Designing a minibinder for a bacterial DUF2255 family protein

Target, a bacterial DUF2255 family protein: MVEKKTFSREVIAKIDSERILGIRAGSDASHRVIGIWAVVVEGRVFVRSWSMEPRSWWRTFLEDPYGEIFVAKRKRGIKVRAVQVKSEKMKEKVSAAYREKYNTRGSIGYVEDMSRSPSRDTTTELCRV

Starting binder: SSPEEDAKRLFGFVAKLEAVKFAFEANGGKMSPEEFEELIRSIAGFLSSFWGLDEERLKRRMRRIVRANKGDPEGQLDLLLFFFFMWSQQ

In silico complex, binder last:
């Protein structure tokens, strides 16, 4: 059992301030890096799939929860493990964080879709390993 | 390509999109039709190169966004940038 690790304050600040997070889902390093929305709640990193398609990064993590994240101006990825969020209280905090971060006219509709099922139920924490 | 190379390409392109938004604001919230077309080509080219998507289909969809939002250049820009994020998740 690996001791739980946290992201540095610098990494958290970059994730919080930047519009997208780079992720590569799964242990297979040949998978492509994609850009997704991400939010920070209480120093923890959360993502949701706004697509209802099960072919997304979300399905990949269900089969293989390990992966990497990439932030701007850092060369190396940071290893992560994806954990599905079950707490409705945490899901509400995540929804609020999305509304605060992605508050432009072009994003409002997607943020509201993401606050409802089924996207809400894809809420995933990315934990440092 | 390696994940590190992919991330560099992704964040390099994101920086270019942020520069477009900065220029838009610096020009009083205006972009010409030619500038929107150039942005469309840039996004479609990146997504085609990065994900192997159909470049011409992407361009047609983005042109539809621009046409549907005439008179609202901030909305047009915002939705094109958002189109990039939607497809980058595929």
């Amino acid at each position: 059992m690996v001791e739980k690790k946290t992201f540095s304050r610098e990494v958290i600040a970059k994730i919080d301030s930047e519009r997208i997070l780079g992720i590569r889902a799964g242990s297979d390093a040949s998978h492509r890096v994609i850009g997704i929305w991400a939010v920070v709640v209480e120093g923890r990193v959360f993502v949701r799939s706004w697509s209802m398609e099960p072919r997304s990064w979300w399905r990949t993590f269900l089969e293989d929860p390990y992966g990497e994240i990439f932030v701007a101006k850092r060369k190396r990825g940071i290893k992560v493990r994806a954990v599905q969020v079950k707490s409705e209280k945490m899901k509400e905090k995540v929804s609020a964080a999305y509304r605060e971060k992605y508050n432009t006219r072009g994003s409002i509709g997607y943020v509201e879709d993401m606050s409802r099922s089924p996207s809400r139920d894809t809420t995933t924490e990315l934990c440092r390993v | 390509s390696s994940p590190e190379e992919d991330a560099k390409r992704l964040f390099g392109f994101v920086a270019k999109l942020e520069a477009v938004k900065f220029a838009f604001e610096a020009n009083g919230g205006k972009m010409s039709p030619e500038e929107f077309e150039e942005l469309i080509r840039s996004i479609a080219g990146f997504l085609s190169s990065f994900w192997g998507l159909d470049e011409e289909r992407l361009k047609r969809r983005m042109r539809r966004i621009v046409r549907a939002n005439k008179g609202d250049p901030e909305g047009q820009l915002d939705l094109l940038l958002f189109f990039f994020f939607m497809w980058s998740q595929q």

All structures and binding outcomes here are computer predictions, not measurements.

1. Q: What does p.Phe85Glu do in helix 4 of the starting binder?
A: It ranks worse, so the start remains the working design. Binder Phe85 rests against target Arg19 and Ile20. The variant cannot be placed reliably, leaving the glutamate's contacts in this setting unknown.

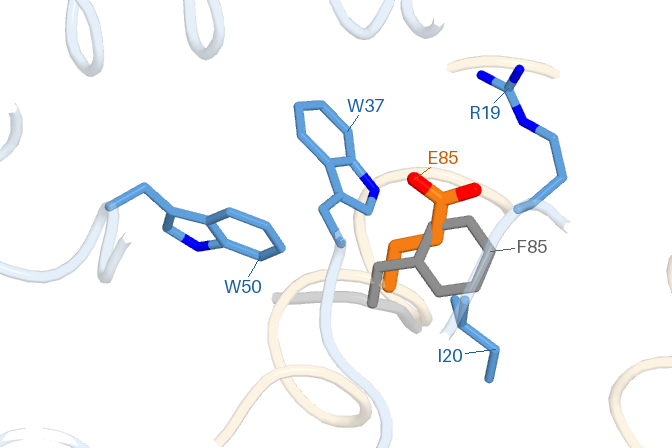
p.Phe85Glu overlaid on the earlier pose near target Arg19 and Ile20, with the old side chain gray, the new one orange and target residues blue. Throughout, dashed lines are the polar contacts of just the one model drawn; the description keeps to bonds found in a majority of the models.

2. Q: How does p.Ala7Lys fare in helix 1?
A: It is expected to reduce affinity and is dropped. Binder Ala7 sits against target Phe70. A long, charged side chain may fit poorly beside that ring, though the variant's position is uncertain.

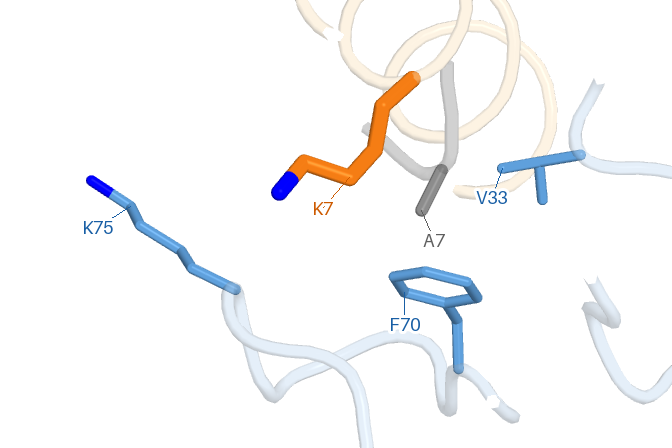
p.Ala7Lys with target Val33, Phe70 and Lys75.

3. Q: What happens when p.Asp78Ala accompanies p.Phe85Ile?
A: The pair ranks worse. In the working design, Asp78 hydrogen-bonds to target Thr104 and the backbone of Arg105 and Gly106. Alanine lacks that polar group, and isoleucine lacks the ring of binder Phe85. With no dependable pose, neither substitution can be singled out.

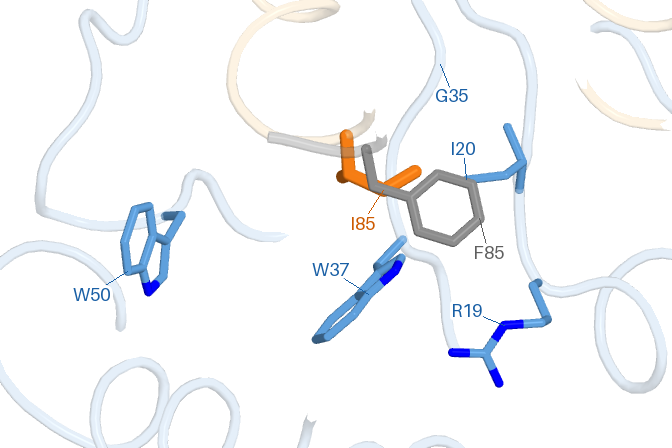
p.Phe85Ile with target Arg19, Ile20 and Trp37.

4. Q: And p.Glu4Trp with p.Asp78Gln?
A: Together they are expected to hurt. Replacing binder Glu4 removes a negative charge near target Glu68, while glutamine lengthens and neutralizes the hydrogen-bonding side chain at binder position 78. Any relief of repulsion appears insufficient, and the new contacts are unresolved.

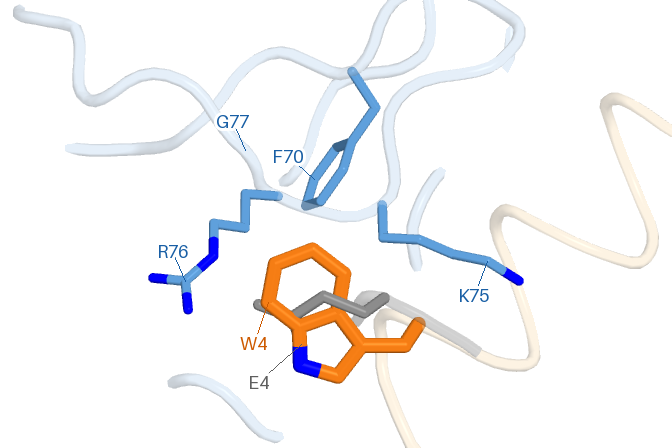
p.Glu4Trp with target Phe70, Lys75 and Arg76.

5. Q: What comes of p.Glu74Tyr plus p.Asp78Ser in helix 4?
A: This design ranks worse. Binder Glu74 has no steady target partner, whereas Asp78 engages the target's Thr104 loop. Both acidic groups go at once and the pose is uncertain, so the cause stays open.

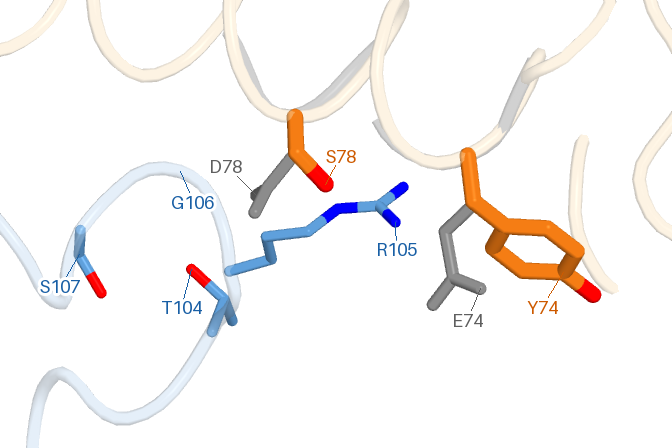
p.Glu74Tyr and p.Asp78Ser overlaid on the earlier pose, with target Thr104 to Ser107.

6. Q: How does helix 1 take p.Leu10Phe?
A: Affinity is expected to fall. Binder Leu10 makes a nonpolar contact with target Ile20. Phenylalanine is also nonpolar, so its bulk or shape may be the problem, although no trustworthy pose confirms this.

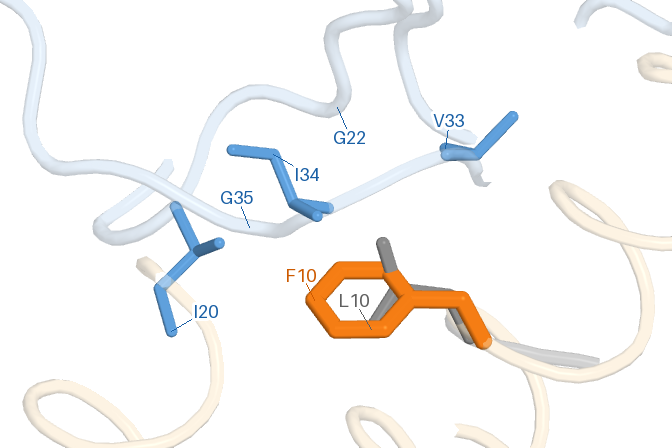
p.Leu10Phe with target Ile20, Val33 and Ile34.

7. Q: What is the effect of p.Gly75Lys in helix 4?
A: The ranking is about the same, and glycine stays. Binder Gly75 only grazes target Arg105, and lysine brushes both Arg105 and Gly106. Among other shifts, binder Glu74 gains a salt bridge to target Arg105, while binder Asp78 loses its bond to that residue's backbone. The gains and losses may cancel.

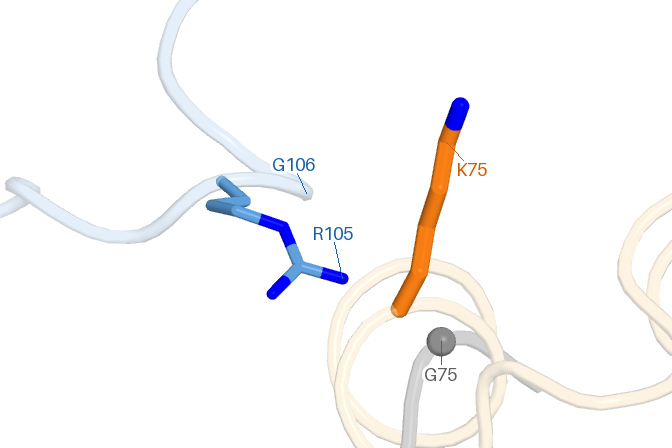
p.Gly75Lys with target Arg105 and Gly106.

8. Q: Where does p.Leu10Met rank?
A: It ranks worse, and the start is still the working design. Methionine's contacts cannot be assigned. Since both a flexible chain and an aromatic ring fall short, leucine's compact, branched shape may be what suits target Ile20.

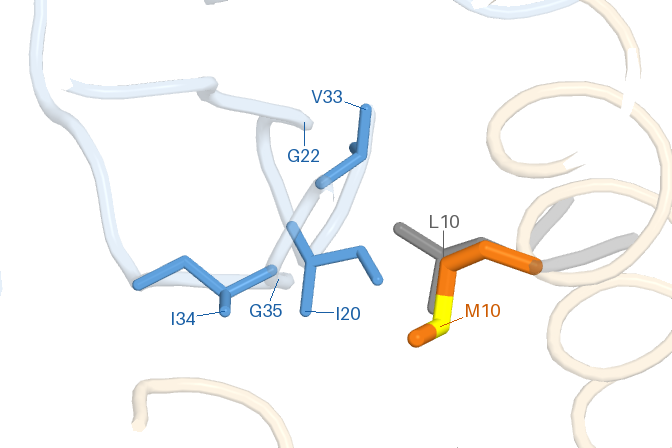
p.Leu10Met overlaid on the earlier pose, with target Ile20, Val33 and Ile34.

9. Q: What follows from p.Phe82Ala in helix 4?
A: It ranks far better and becomes the working design. Binder Phe82 lies against target Trp37, Gly106, Ser107 and Tyr110, of which alanine keeps only Tyr110. Binder Phe85 and Met86 now reach target Trp37, although Phe85 leaves target Arg19, and binder Phe11 meets target Ile20. The large ring may have kept the helix from settling, despite its many contacts.

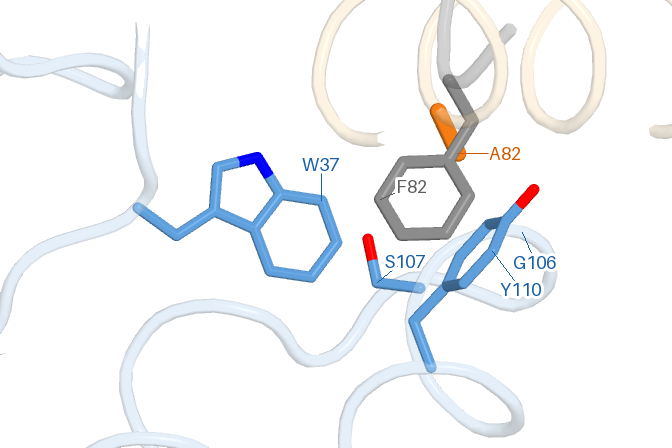
p.Phe82Ala with target Trp37, Gly106, Ser107 and Tyr110.

10. Q: How do p.Asp72Met and p.Phe85Gln fare together?
A: They are expected to reduce affinity sharply. Methionine cannot keep the salt bridge from binder loop residue Asp72 to target Arg105, and glutamine replaces a ring lying on target Ile20 and Trp37. Either could matter, as the variant has no reliable placement.

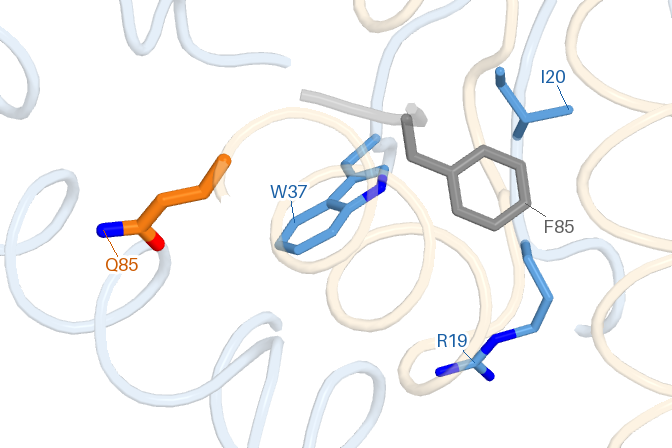
p.Phe85Gln overlaid on the earlier pose, with target Arg19, Ile20 and Trp37.

11. Q: What about p.Ala7Leu with p.Met86Thr?
A: The design ranks far worse. Binder Ala7 meets target Phe70, and binder Met86 lies among target Trp37, Trp50 and Tyr110. Leucine may crowd the first site and threonine underfill the second, but the pose is uncertain and their effects cannot be separated.

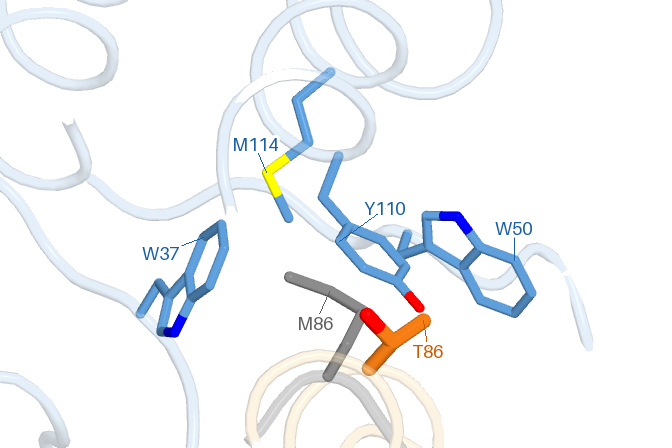
p.Met86Thr with target Trp37, Trp50, Tyr110 and Met114.

12. Q: What results from combining p.Phe50Met and p.Phe85Glu?
A: The pair is expected to enhance affinity greatly, and both enter the working design. In binder helix 2, Met50 keeps the backbone hydrogen bond to target Arg32. Binder Glu85 preserves the ring's contacts with target Ile20 and Trp37, adding a salt bridge to Arg19 and a hydrogen bond to Trp37. Binder Ser88 and Gln89 also gain backbone bonds to target Gly35, though binder Asp78 loses its bond to target Thr104. The same glutamate ranks worse in design 1, so its value plausibly depends on binder Ala82, Met50 or both.

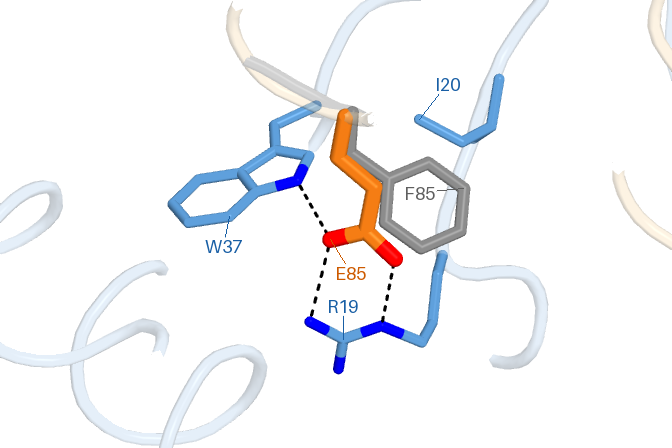
p.Phe85Glu with target Arg19, Ile20 and Trp37.

13. Q: What does p.Phe22Ala do in helix 1?
A: It ranks better and is carried forward. Neither side chain touches the target steadily, so direct contacts do not explain the result. Binder Asp78 gains hydrogen bonds to target Thr104 and the backbone of Arg105 and Gly106, while binder Gln89 leaves target Ile36, suggesting an indirect adjustment in fit.

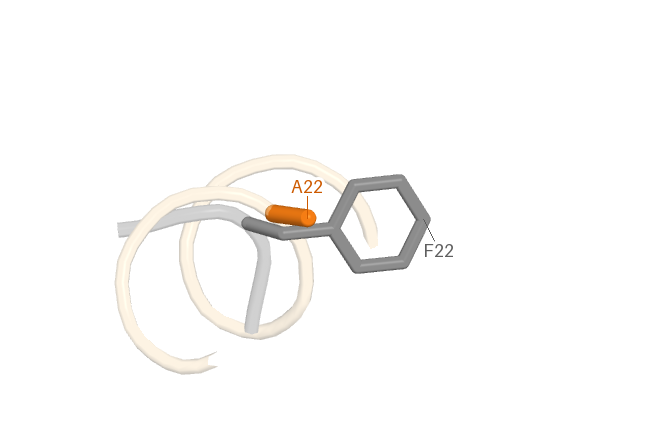
p.Phe22Ala, with no target residue near enough to draw.

14. Q: How does p.Glu85Trp compare with the working design?
A: It ranks far worse, so glutamate stays. Tryptophan still touches target Arg19, Ile20 and Trp37 but loses the salt bridge and hydrogen bond. In this setting, those polar interactions appear to matter more than a large nonpolar surface.

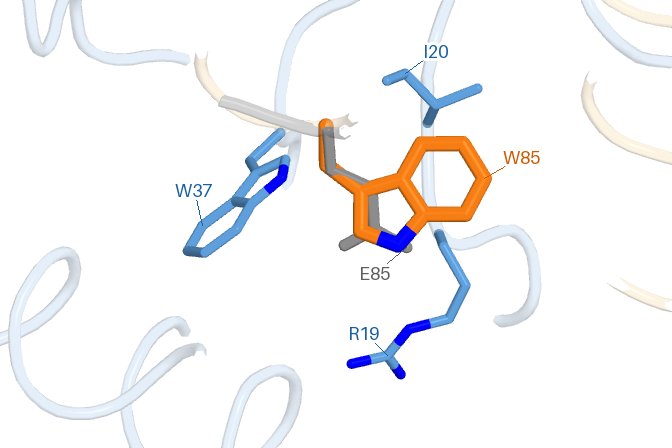
p.Glu85Trp with target Arg19, Ile20 and Trp37.

15. Q: What happens with p.Gly52Asp in a binder loop?
A: Predicted affinity is essentially unchanged, and the substitution is not kept. Glycine has no steady target contact, while aspartate forms a salt bridge with target Arg32. The cost of shedding water or losing glycine's flexibility may offset that attraction.

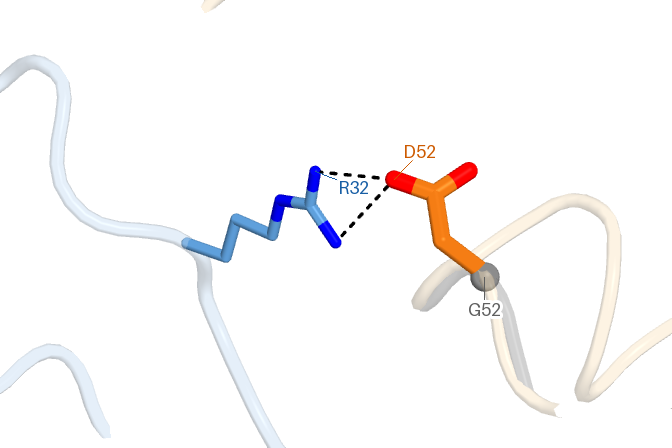
p.Gly52Asp with target Arg32.

16. Q: How does helix 4 respond to p.Leu79Pro with p.Trp87Val?
A: The design ranks about level and is set aside. Proline keeps leucine's contact with target Gly106. Valine gives up tryptophan's contact with target Trp50, while binder Gln89 regains target Ile36. Neither original side chain looks essential, though opposing effects could be hidden.

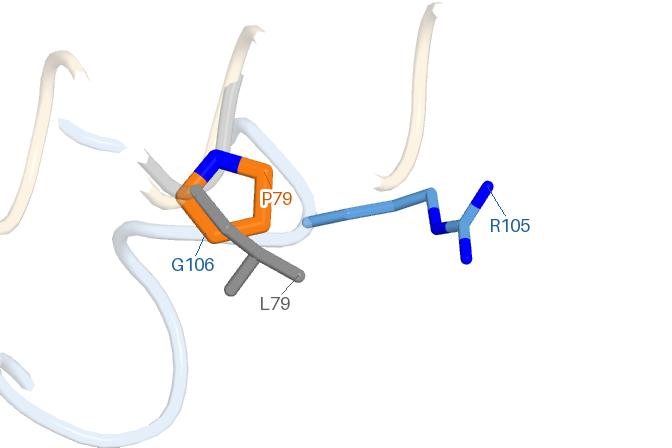
p.Leu79Pro with target Arg105 and Gly106.

17. Q: What do p.Phe11Thr and p.Met50Trp do together?
A: They are expected to hurt and are dropped. Binder Phe11 nestles among target Ile20, Phe70, Val71 and Ala72, and threonine holds none of them. Binder Met50 only skims target Arg32 and Val33. Tryptophan there engages both, but neighboring binder Trp51 loses them. The vacated nonpolar patch is a plausible cause, though it is not tested alone.

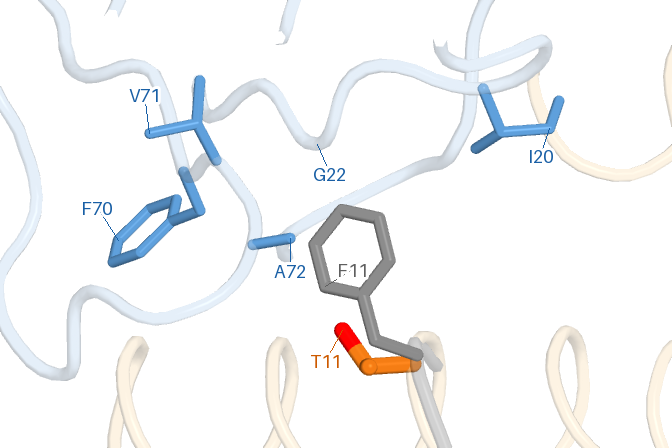
p.Phe11Thr with target Ile20, Phe70, Val71 and Ala72.

18. Q: And p.Trp51Tyr with p.Leu79Lys?
A: The ranking hardly moves, and the working design stands. Tyrosine retains the contact with target Ile34 and the hydrogen bond to the Val33 backbone, but leaves target Arg32, which now pairs with binder Asp6. Lysine meets target Gly106 as leucine does. These preserved contacts may explain the tie.

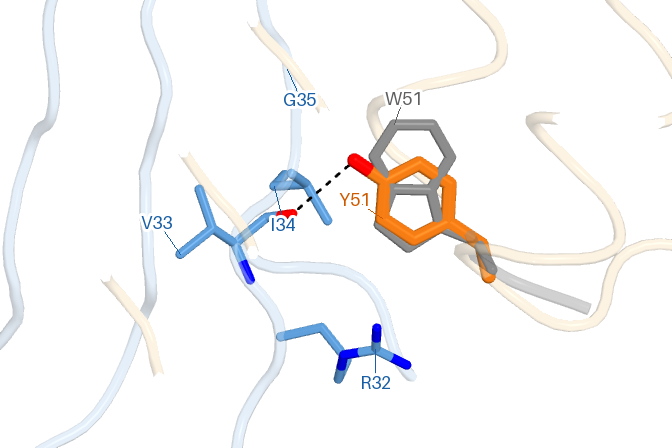
p.Trp51Tyr with target Arg32, Val33 and Ile34.

19. Q: What is the outcome of p.Asp78Gly?
A: It ranks about the same and is not adopted. Glycine loses the hydrogen bonds to target Thr104, Arg105 and Gly106, and only brushes Gly106. Those bonds appear dispensable here, which cautions against blaming binder position 78 alone for designs 3 to 5.

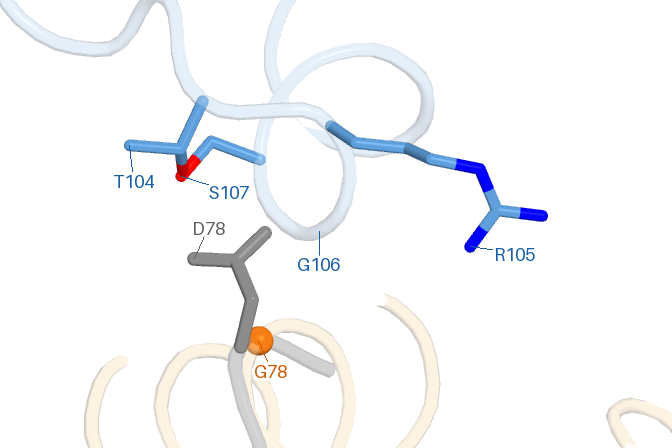
p.Asp78Gly with target Thr104 to Ser107.

The best overall is design 13, which carries p.Phe22Ala, p.Phe50Met, p.Phe82Ala and p.Phe85Glu. It ranks far better than the start, and its interface is predicted with confidence.

Final binder: SSPEEDAKRLFGFVAKLEAVKAAFEANGGKMSPEEFEELIRSIAGFLSSMWGLDEERLKRRMRRIVRANKGDPEGQLDLLLAFFEMWSQQ

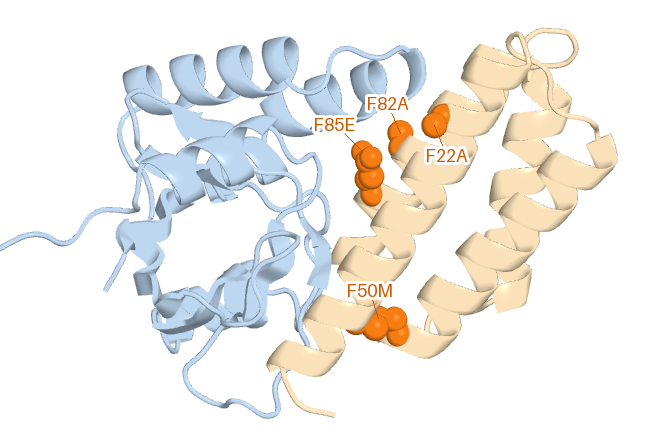
The final complex, with the target pale blue, the binder pale orange and side chains that differ from the start as orange spheres.

Against this target, the predictions favor a close nonpolar fit along binder helix 1: small Ala7 against target Phe70, branched Leu10 against target Ile20, and aromatic Phe11 spanning both. In helix 2, an aromatic hydrogen-bond donor at position 51 suits target Ile34 and the Val33 backbone.

In helix 4, they favor a small residue at 82 and, alongside Ala82 and Met50, glutamate at 85 to engage target Arg19 and Trp37. Binder Met86 lies among the target's aromatic rings, while binder Ser88 and Gln89 bond to the backbone of target Gly35. Binder positions 75, 78 and 79 appear more tolerant.

The predictions disfavor a bulky ring at binder position 82, lysine at 7, phenylalanine or methionine at 10, and tryptophan at 85. Threonine at 11 or 86 also looks unfavorable, though that evidence comes only from paired substitutions.